# A nanobody against a Conservatibacter flavescens nucleotidyltransferase domain

The target was the polymerase beta nucleotidyltransferase domain-containing protein from Conservatibacter flavescens.

Target sequence: MMFGLTQRVIDKINTVFMAYPEVEKVIIYGSRAKGTFREGSDIDLAMIGEHLNENLRSRIYWQLDDLDTPYLFDLSLLSSITNEKLIADIKRDGQPFYIKNKENE

Starting nanobody, numbered sequentially along the chain: QVQLVESGGGLVQAGGSLRLSCAASGYIQDLNGMGWFRQAPGKEREGVAAMSWDGEETLYADSVKGRFTISRDKGKNTVYLQMDSLKPEDTATYYCAALMMIDEGVVLMHWGQGTQVTVSS

Predicted complex (target, then binder):
């Protein structure tokens, strides 16, 4: 169990990210990354990818929301976050959640 | 290490069907899901379909919904893409991909070498 999530939940979430090659990396942050989460804590995720945009963020968010899990998601584009305190918190506490490996050519 | 072997590509006329296969072998203990991507010449690679390893979650690109079906063979560590009602716009190299856990909670995508699908009008 990682971040207070079962492997089954992690697999469901990453199946969504897998479907979007624009998603290059996902960082989990907030209470689940710090280990201070409670049972009902949100899953706070920041996506990294040069070709991500708000349309893609919204599509991915709704697919996450449609998953058969009891969790609420907070999904952001890291490049779109302008709050310097939030950026610092993500840098301090954020942990890798998903990595799109680019195959060698 | 995991190995992915795609098969089933080829030339087909519009309206036809193909079934792609992707067999996973080697170190598959941390396999979390599998999916299909495609890339046409001069275009970016796009997701086509994906499935979680337990088969409970499936996702499709809007352009293929209702025409393509992802499935798996639980006994063979193999995922399939049934492609029906093919259109010339479906012409691309199709890649199998697998989600692999590499660290506690961290998942990495691994790709196959691809198989060509050509749909003639």
């Amino acid at each position: 169990m990682m971040f207070g999530l079962t492997q089954r939940v992690i697999d469901k979430i990453n199946t969504v990210f897998m479907a979007y090659p624009e998603v290059e990396k996902v960082i989990i942050y907030g209470s689940r990354a710090k280990g201070t989460f409670r049972e009902g804590s949100d899953i706070d995720l920041a996506m990294i990818g040069e070709h991500l945009n708000e349309n893609l963020r919204s599509r991915i968010y709704w697919q996450l929301d449609d998953l058969d899990t009891p969790y609420l998601f907070d999904l952001s584009l890291l490049s779109s976050i302008t709050n310097e305190k939030l950026i610092a918190d993500i840098k301090r506490d954020g942990q890798p959640f998903y990595i799109k490996n680019k195959e060698n050519e | 290490q995991v190995q992915l072997v795609e098969s089933g590509g080829g030339l087909v006329q519009a309206g036809g069907s193909l079934r792609l296969s992707c067999a996973a072998s080697g170190y598959i203990q941390d396999l979390n899901g599998m999916g299909w991507f495609r890339q046409a010449p001069g275009k970016e690679r796009e997701g086509v379909a994906a499935m979680s390893w337990d088969g409970e979650e499936t996702l499709y690109a809007d352009s293929v919904k209702g025409r393509f079906t992802i499935s798996r063979d639980k006994g063979k560590n193999t995922v399939y893409l049934q492609m029906d009602s093919l259109k010339p716009e479906d012409t691309a190299t199709y890649y199998c991909a697998a989600l692999m856990m590499i660290d506690e909670g961290v998942v990495l995508m691994h790709w196959g070498q691809g198989t060509q699908v050509t749909v003639s009008s």

All structures and binding effects here were computed rather than measured, and may be mistaken.

## CDR1 and CDR2 along the target's helix

The first mutant was N32S/S52T. Binder N32 lay against target D11 and hydrogen-bonded to it, while S52 only grazed target D11 and T15. Predicted affinity rose, making this the running best. S32 kept the hydrogen bond, and T52 packed against target D11, K12 and T15. Threonine's extra methyl plausibly filled space along the helix, though neither swap was tested alone.

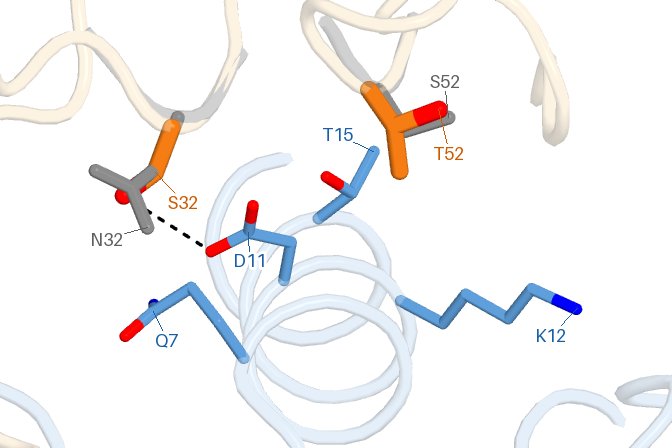
S52T and N32S near target D11, K12 and T15, with old side chains gray, new ones orange and target residues blue. Only one of the repeated predictions is pictured each time, with dashes for its possible hydrogen bonds; the text follows the consensus of the predictions, so the two can differ.

In A50F/L99P/G105D, binder L99 had rested on target N14 and M18, A50 had brushed T15 and M18, and G105 had skimmed M2, F3, I10 and F97. Predicted affinity fell sharply, and the complex could not be modelled reliably. Proline may have distorted the base of CDR3, or the larger side chains at 50 and 105 may have lacked room.

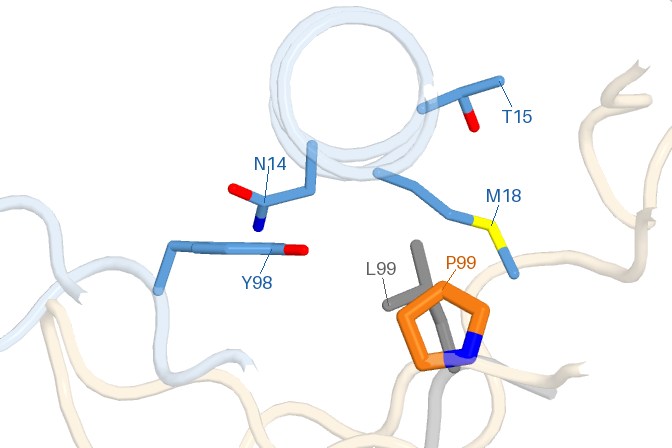
L99P laid onto the earlier design's pose, beside target N14, M18 and Y98.

L59Y/E104I changed the binder leucine lying on target T15 and V16 and the glutamate against target M2. The result was a steep fall in predicted affinity. With no trustworthy pose, either crowding by tyrosine or loss of the acidic group remained a possible cause.

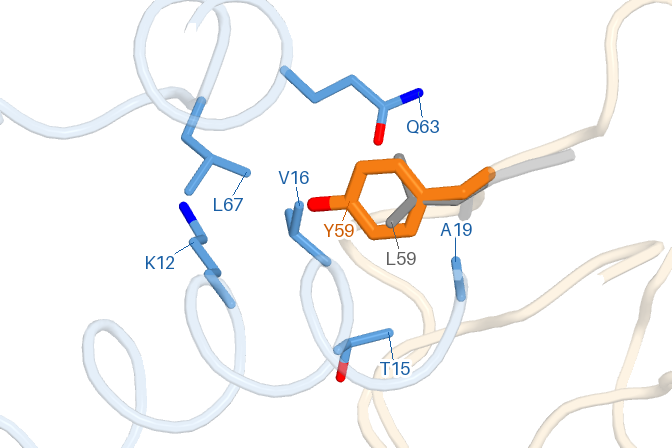
L59Y among target T15, V16, A19 and Q63.

## CDR3 and the target's terminal segments

S32A/V107T altered the binder serine bonded to target D11 and the valine that touched target N14 and Y98 and paired its backbone with I99. Predicted affinity was essentially unchanged, so the running best stayed. A32 packed against D11 without the hydrogen bond, suggesting that bond was dispensable. T107, shaped much like valine, kept N14 and the backbone pairing.

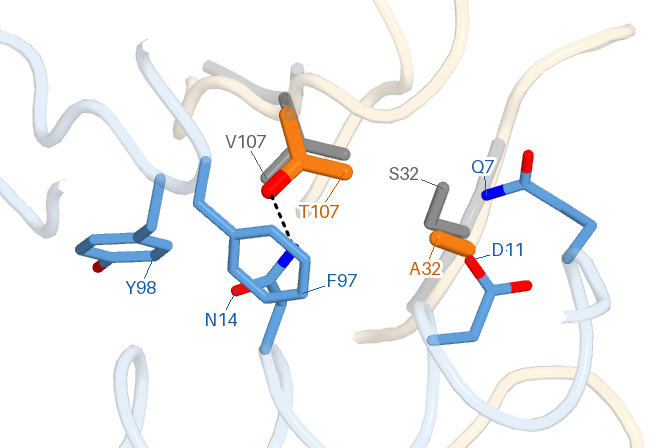
V107T and S32A with target D11, N14 and Y98.

Next came M51L/E104F, where binder M51 had scarcely reached target T15 and E104 had leaned on target M2. Predicted affinity fell a long way, leaving no dependable pose. A hydrophobic ring might seem a natural partner for methionine, but this end of the target may be too exposed to reward one.

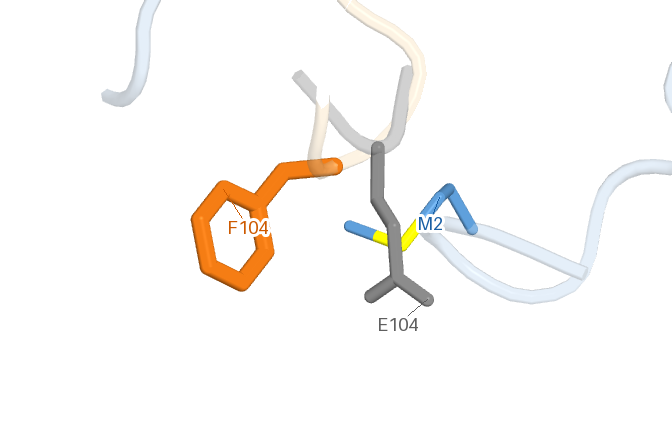
E104F beside target M2.

M51Y/E56N/E104N revisited both positions and also replaced binder E56, which formed a salt bridge with target R8. Again predicted affinity fell heavily, and the binder could not be placed with confidence. Removing two negative charges may have mattered near the target's R8 and K12, as might putting tyrosine at a position that usually faces the nanobody's core.

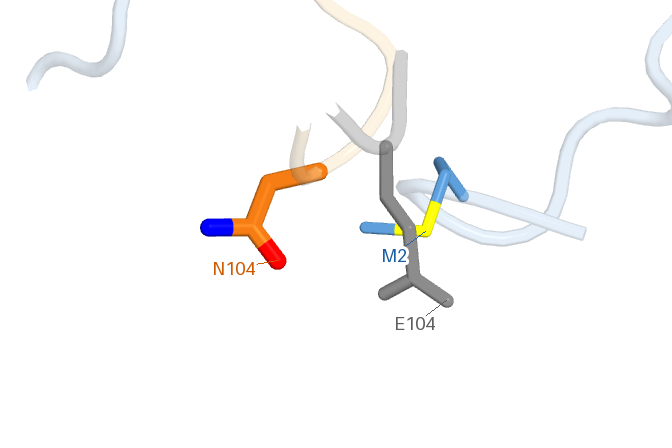
E104N next to target M2.

In M34Y/L99P/L108V, binder M34 had grazed target M18, L99 had covered N14 and M18, and L108 had lain along I99, N101 and K102. A large fall in predicted affinity followed, without a credible pose. This second loss with L99P cast suspicion on proline, which restricts the backbone and lacks an amide hydrogen, but other swaps accompanied it both times.

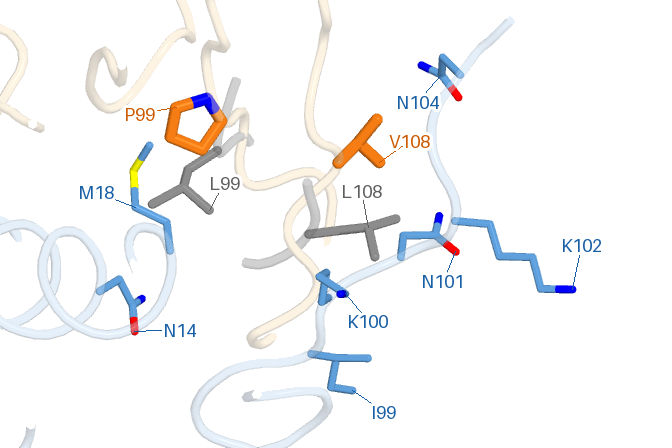
L108V and L99P with target N14, M18, I99 and N101.

## CDR2, CDR1 and the helical face

A50Q/E57W/V107L involved three binder sites. A50 was just within reach of target T15 and M18, E57 touched target L67 and salt-bridged K12, and V107 met target N14, Y98 and the I99 backbone. Predicted affinity rose, and all three swaps were carried forward. Q50 packed against M18 and A19, W57 lay on K12 and L67, and L107 kept N14 and the backbone bond. Broader packing probably outweighed the lost salt bridge, since an indole suits both leucine and lysine's aliphatic stem.

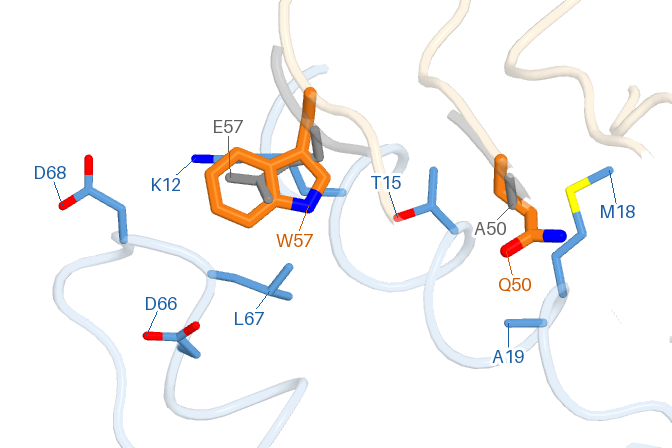
E57W and A50Q against target K12, M18, A19 and L67.

S32N/W57T restored the original asparagine where binder S32 bonded to target D11, and replaced the tryptophan on target K12 and L67. Predicted affinity fell markedly, and no reliable pose emerged. Since the starting design had accommodated N32, the likelier problem was that threonine was too short to span that patch.

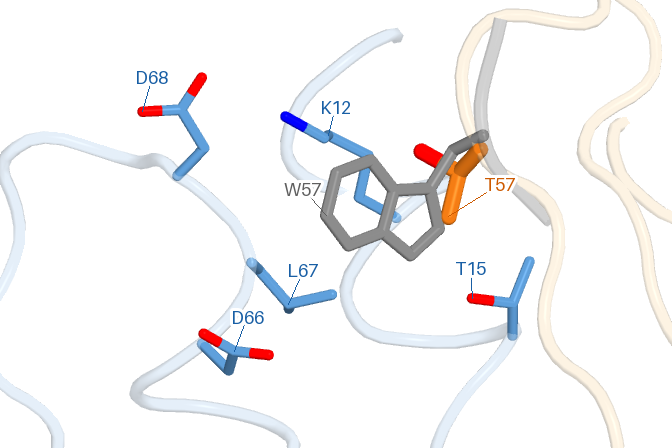
W57T overlaid on the earlier design's pose, near target K12 and L67.

With I28T/M34A, binder I28 had made no consistent target contact and M34 had only brushed target M18. Predicted affinity rose, giving a new running best. Neither new residue gained contacts, so their own interactions did not explain it. Elsewhere, binder S32 lost its bond to target D11, while V106 moved onto target N14 and paired its backbone with F97 and I99. CDR3 seemed to have slipped by one residue, perhaps through repacking beneath the loop.

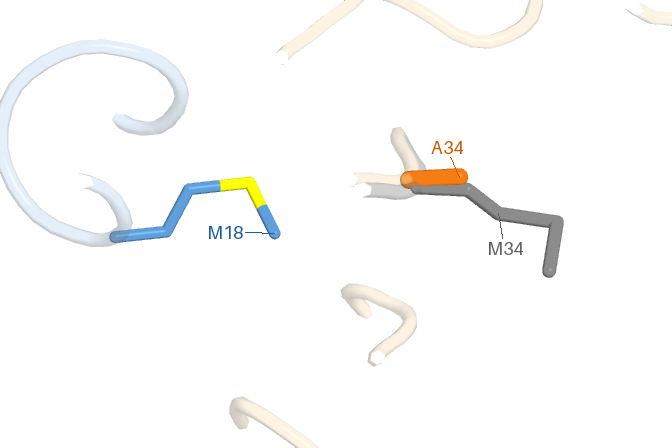
M34A close to target M18.

## CDR3 along the target's strand

V106L/L107R/L108K changed consecutive binder residues. V106 held that backbone pairing, L107 touched target I99 and N101, and L108 lay on target M18, Y98 and K100 with backbone bonds to I99 and N101. Predicted affinity rose, and this mutant became the running best.

The loop appeared to return to its earlier register. L106 covered target P96 through I99, and K108 lay on target I99 and N101. R107 took over the pairing with target F97 and I99, packed against I10 and N14, hydrogen-bonded to Q7 and salt-bridged D11. Arginine's long stem and charged tip probably suited this partly polar site, although the swaps shared the credit. Binder E104 also gained a backbone hydrogen bond to target Q7.

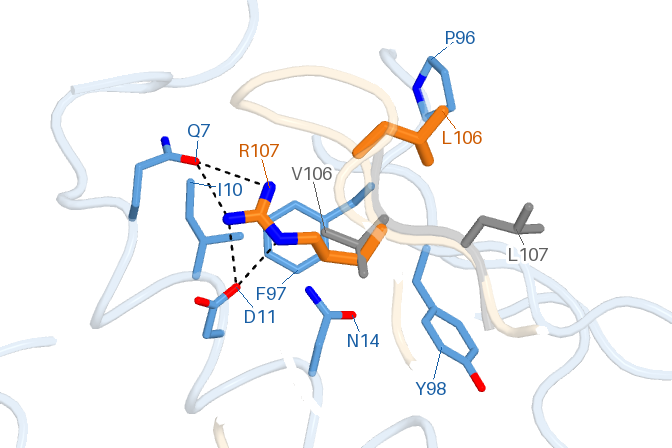
L107R and V106L with target Q7, D11, N14, P96 and F97.

E104G/L106V shortened the binder glutamate on target M2 and Q7 and the leucine across target P96 through I99. Predicted affinity fell. G104 hardly reached M2, V106 lost F97, and binder R107 lost its bond to Q7, suggesting that the shorter side chains left the loop less well seated.

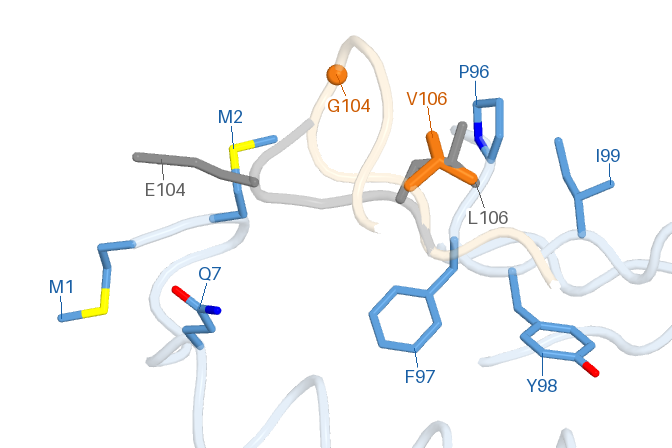
L106V and E104G near target M2, Q7 and P96 through I99.

E104Q/L106I put close chemical relatives at the same two contacts. Here too, predicted affinity fell. Q104 kept the glutamate's contacts, whereas I106 touched only target P96 and I99. Branching near the backbone may have fitted the strand poorly, as with valine, or the missing charge at 104 may have counted.

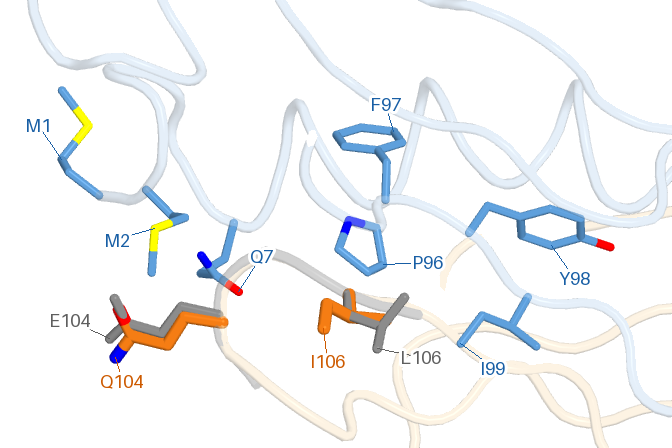
E104Q and L106I beside target M2, Q7, P96 and I99.

In L59Q/A97L/L106W, binder L59 had sat on target T15 and V16, A97 had grazed target M18, and L106 had spanned the strand. The combination brought a fall in predicted affinity. Q59 traded its packing for a hydrogen bond to T15, L97 reached M18, and W106 missed target Y98. Binder R45 also left target E103 and approached K100, so charge repulsion may have compounded the lost packing.

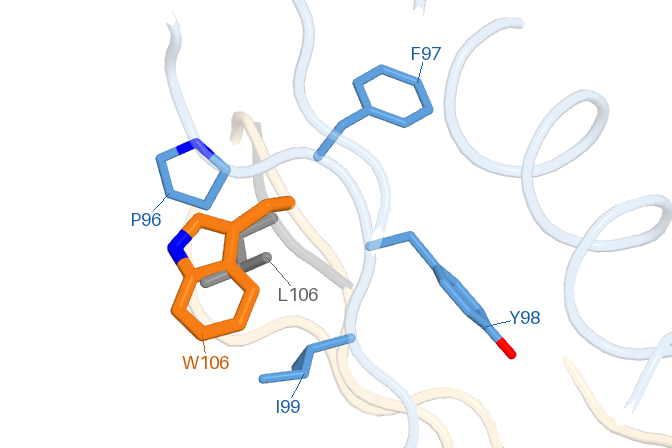
L106W over target P96, F97, Y98 and I99.

## CDR1 and CDR3 around target D11 and I99

S32K/K108F replaced a binder serine now only skimming target D11 and the lysine on target I99 and N101. Predicted affinity fell steeply, with no convincing pose. Although lysine could in principle pair with D11, binder R107 already did, and another positive charge may have competed. The phenylalanine's contribution could not be separated.

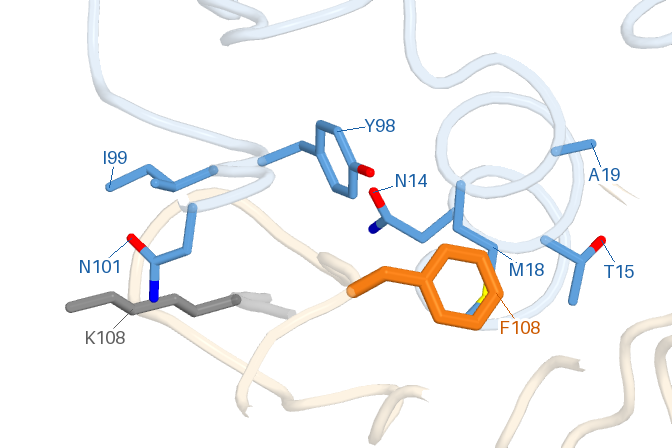
K108F superimposed on the earlier design's pose, with target M18, Y98, I99 and N101.

At the same two sites, S32N/K108L brought back the starting residues. Predicted affinity fell far below that of the running best. N32 hydrogen-bonded to target D11 and L108 touched target I99, N101 and K102, but binder R45 and W111 lost target E103, and M109 lost its bond to N101. These neighbouring losses may have contributed, as the swapped residues' own contacts did not explain so large a drop.

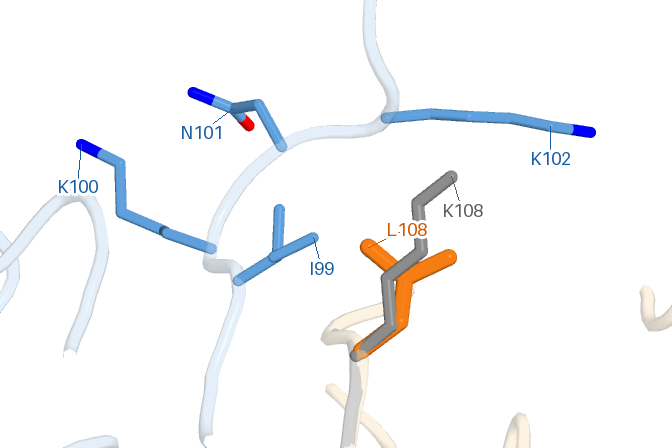
K108L alongside target I99, N101 and K102.

G35N/M51E/R107Y changed binder G35 and M51, in glancing contact with target M18 and T15 respectively, and the arginine linking the target's helix and strand. There was a severe fall in predicted affinity, and the pose became uncertain. Losing the D11 salt bridge or burying a charge at 51 could each have been responsible.

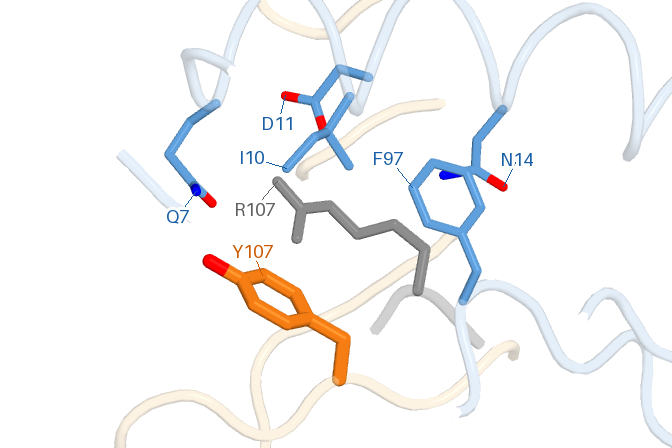
R107Y placed on the earlier design's pose, among target Q7, I10, D11 and N14.

A34G/M51I/R107W replaced that arginine too, along with binder residues that grazed target M18 and T15. Predicted affinity fell. G34 and I51 stayed marginal, while W107 kept the backbone pairing and packed against target M2, I10, N14 and F97. Aromatic packing apparently did not make up for the lost polar bonds to Q7 and D11, though glycine might also have loosened the fold.

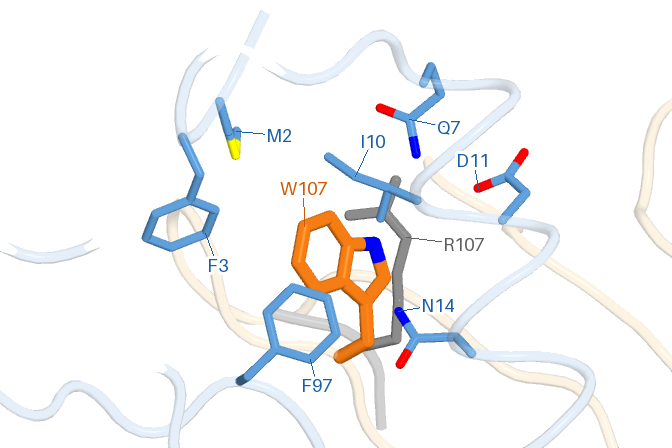
R107W with target M2, Q7, I10, D11, N14 and F97.

## The whole interface

The best design was the mutant that introduced V106L/L107R/L108K, on top of N32S/S52T, A50Q/E57W/V107L and I28T/M34A. Its predicted affinity had risen far above that of the start, and its interface was modelled with confidence.

Final nanobody: QVQLVESGGGLVQAGGSLRLSCAASGYTQDLSGAGWFRQAPGKEREGVAQMTWDGEWTLYADSVKGRFTISRDKGKNTVYLQMDSLKPEDTATYYCAALMMIDEGLRKMHWGQGTQVTVSS

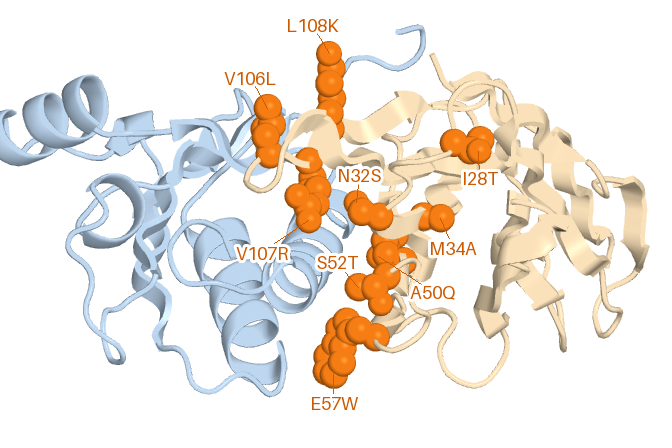
The final complex, with the target pale blue, the binder pale orange and side chains that differ from the start as orange spheres.

The predictions favored a CDR3 that paired its backbone with the target's strand at F97 and I99. Within that loop, they preferred leucine at 106 across the strand, arginine at 107 reaching target Q7 and D11, lysine at 108, and glutamate at 104 beside target M2. Binder F37, L99 and M109 gave target M18 a hydrophobic surround, while framework R45 and W111 met target E103. Along the helix, the favored binder residues offered broad packing: Q50, T52, a large aromatic at 57 and leucine at 59, with acidic E56 facing target R8. Small side chains suited binder positions 32 and 34.

The predictions disfavored mutants that replaced binder E104, M51, L59 or R107, put proline at 99, enlarged S32, or exchanged L106 for a beta-branched residue or tryptophan. Because every mutant combined swaps, each of these single-position preferences remained an inference.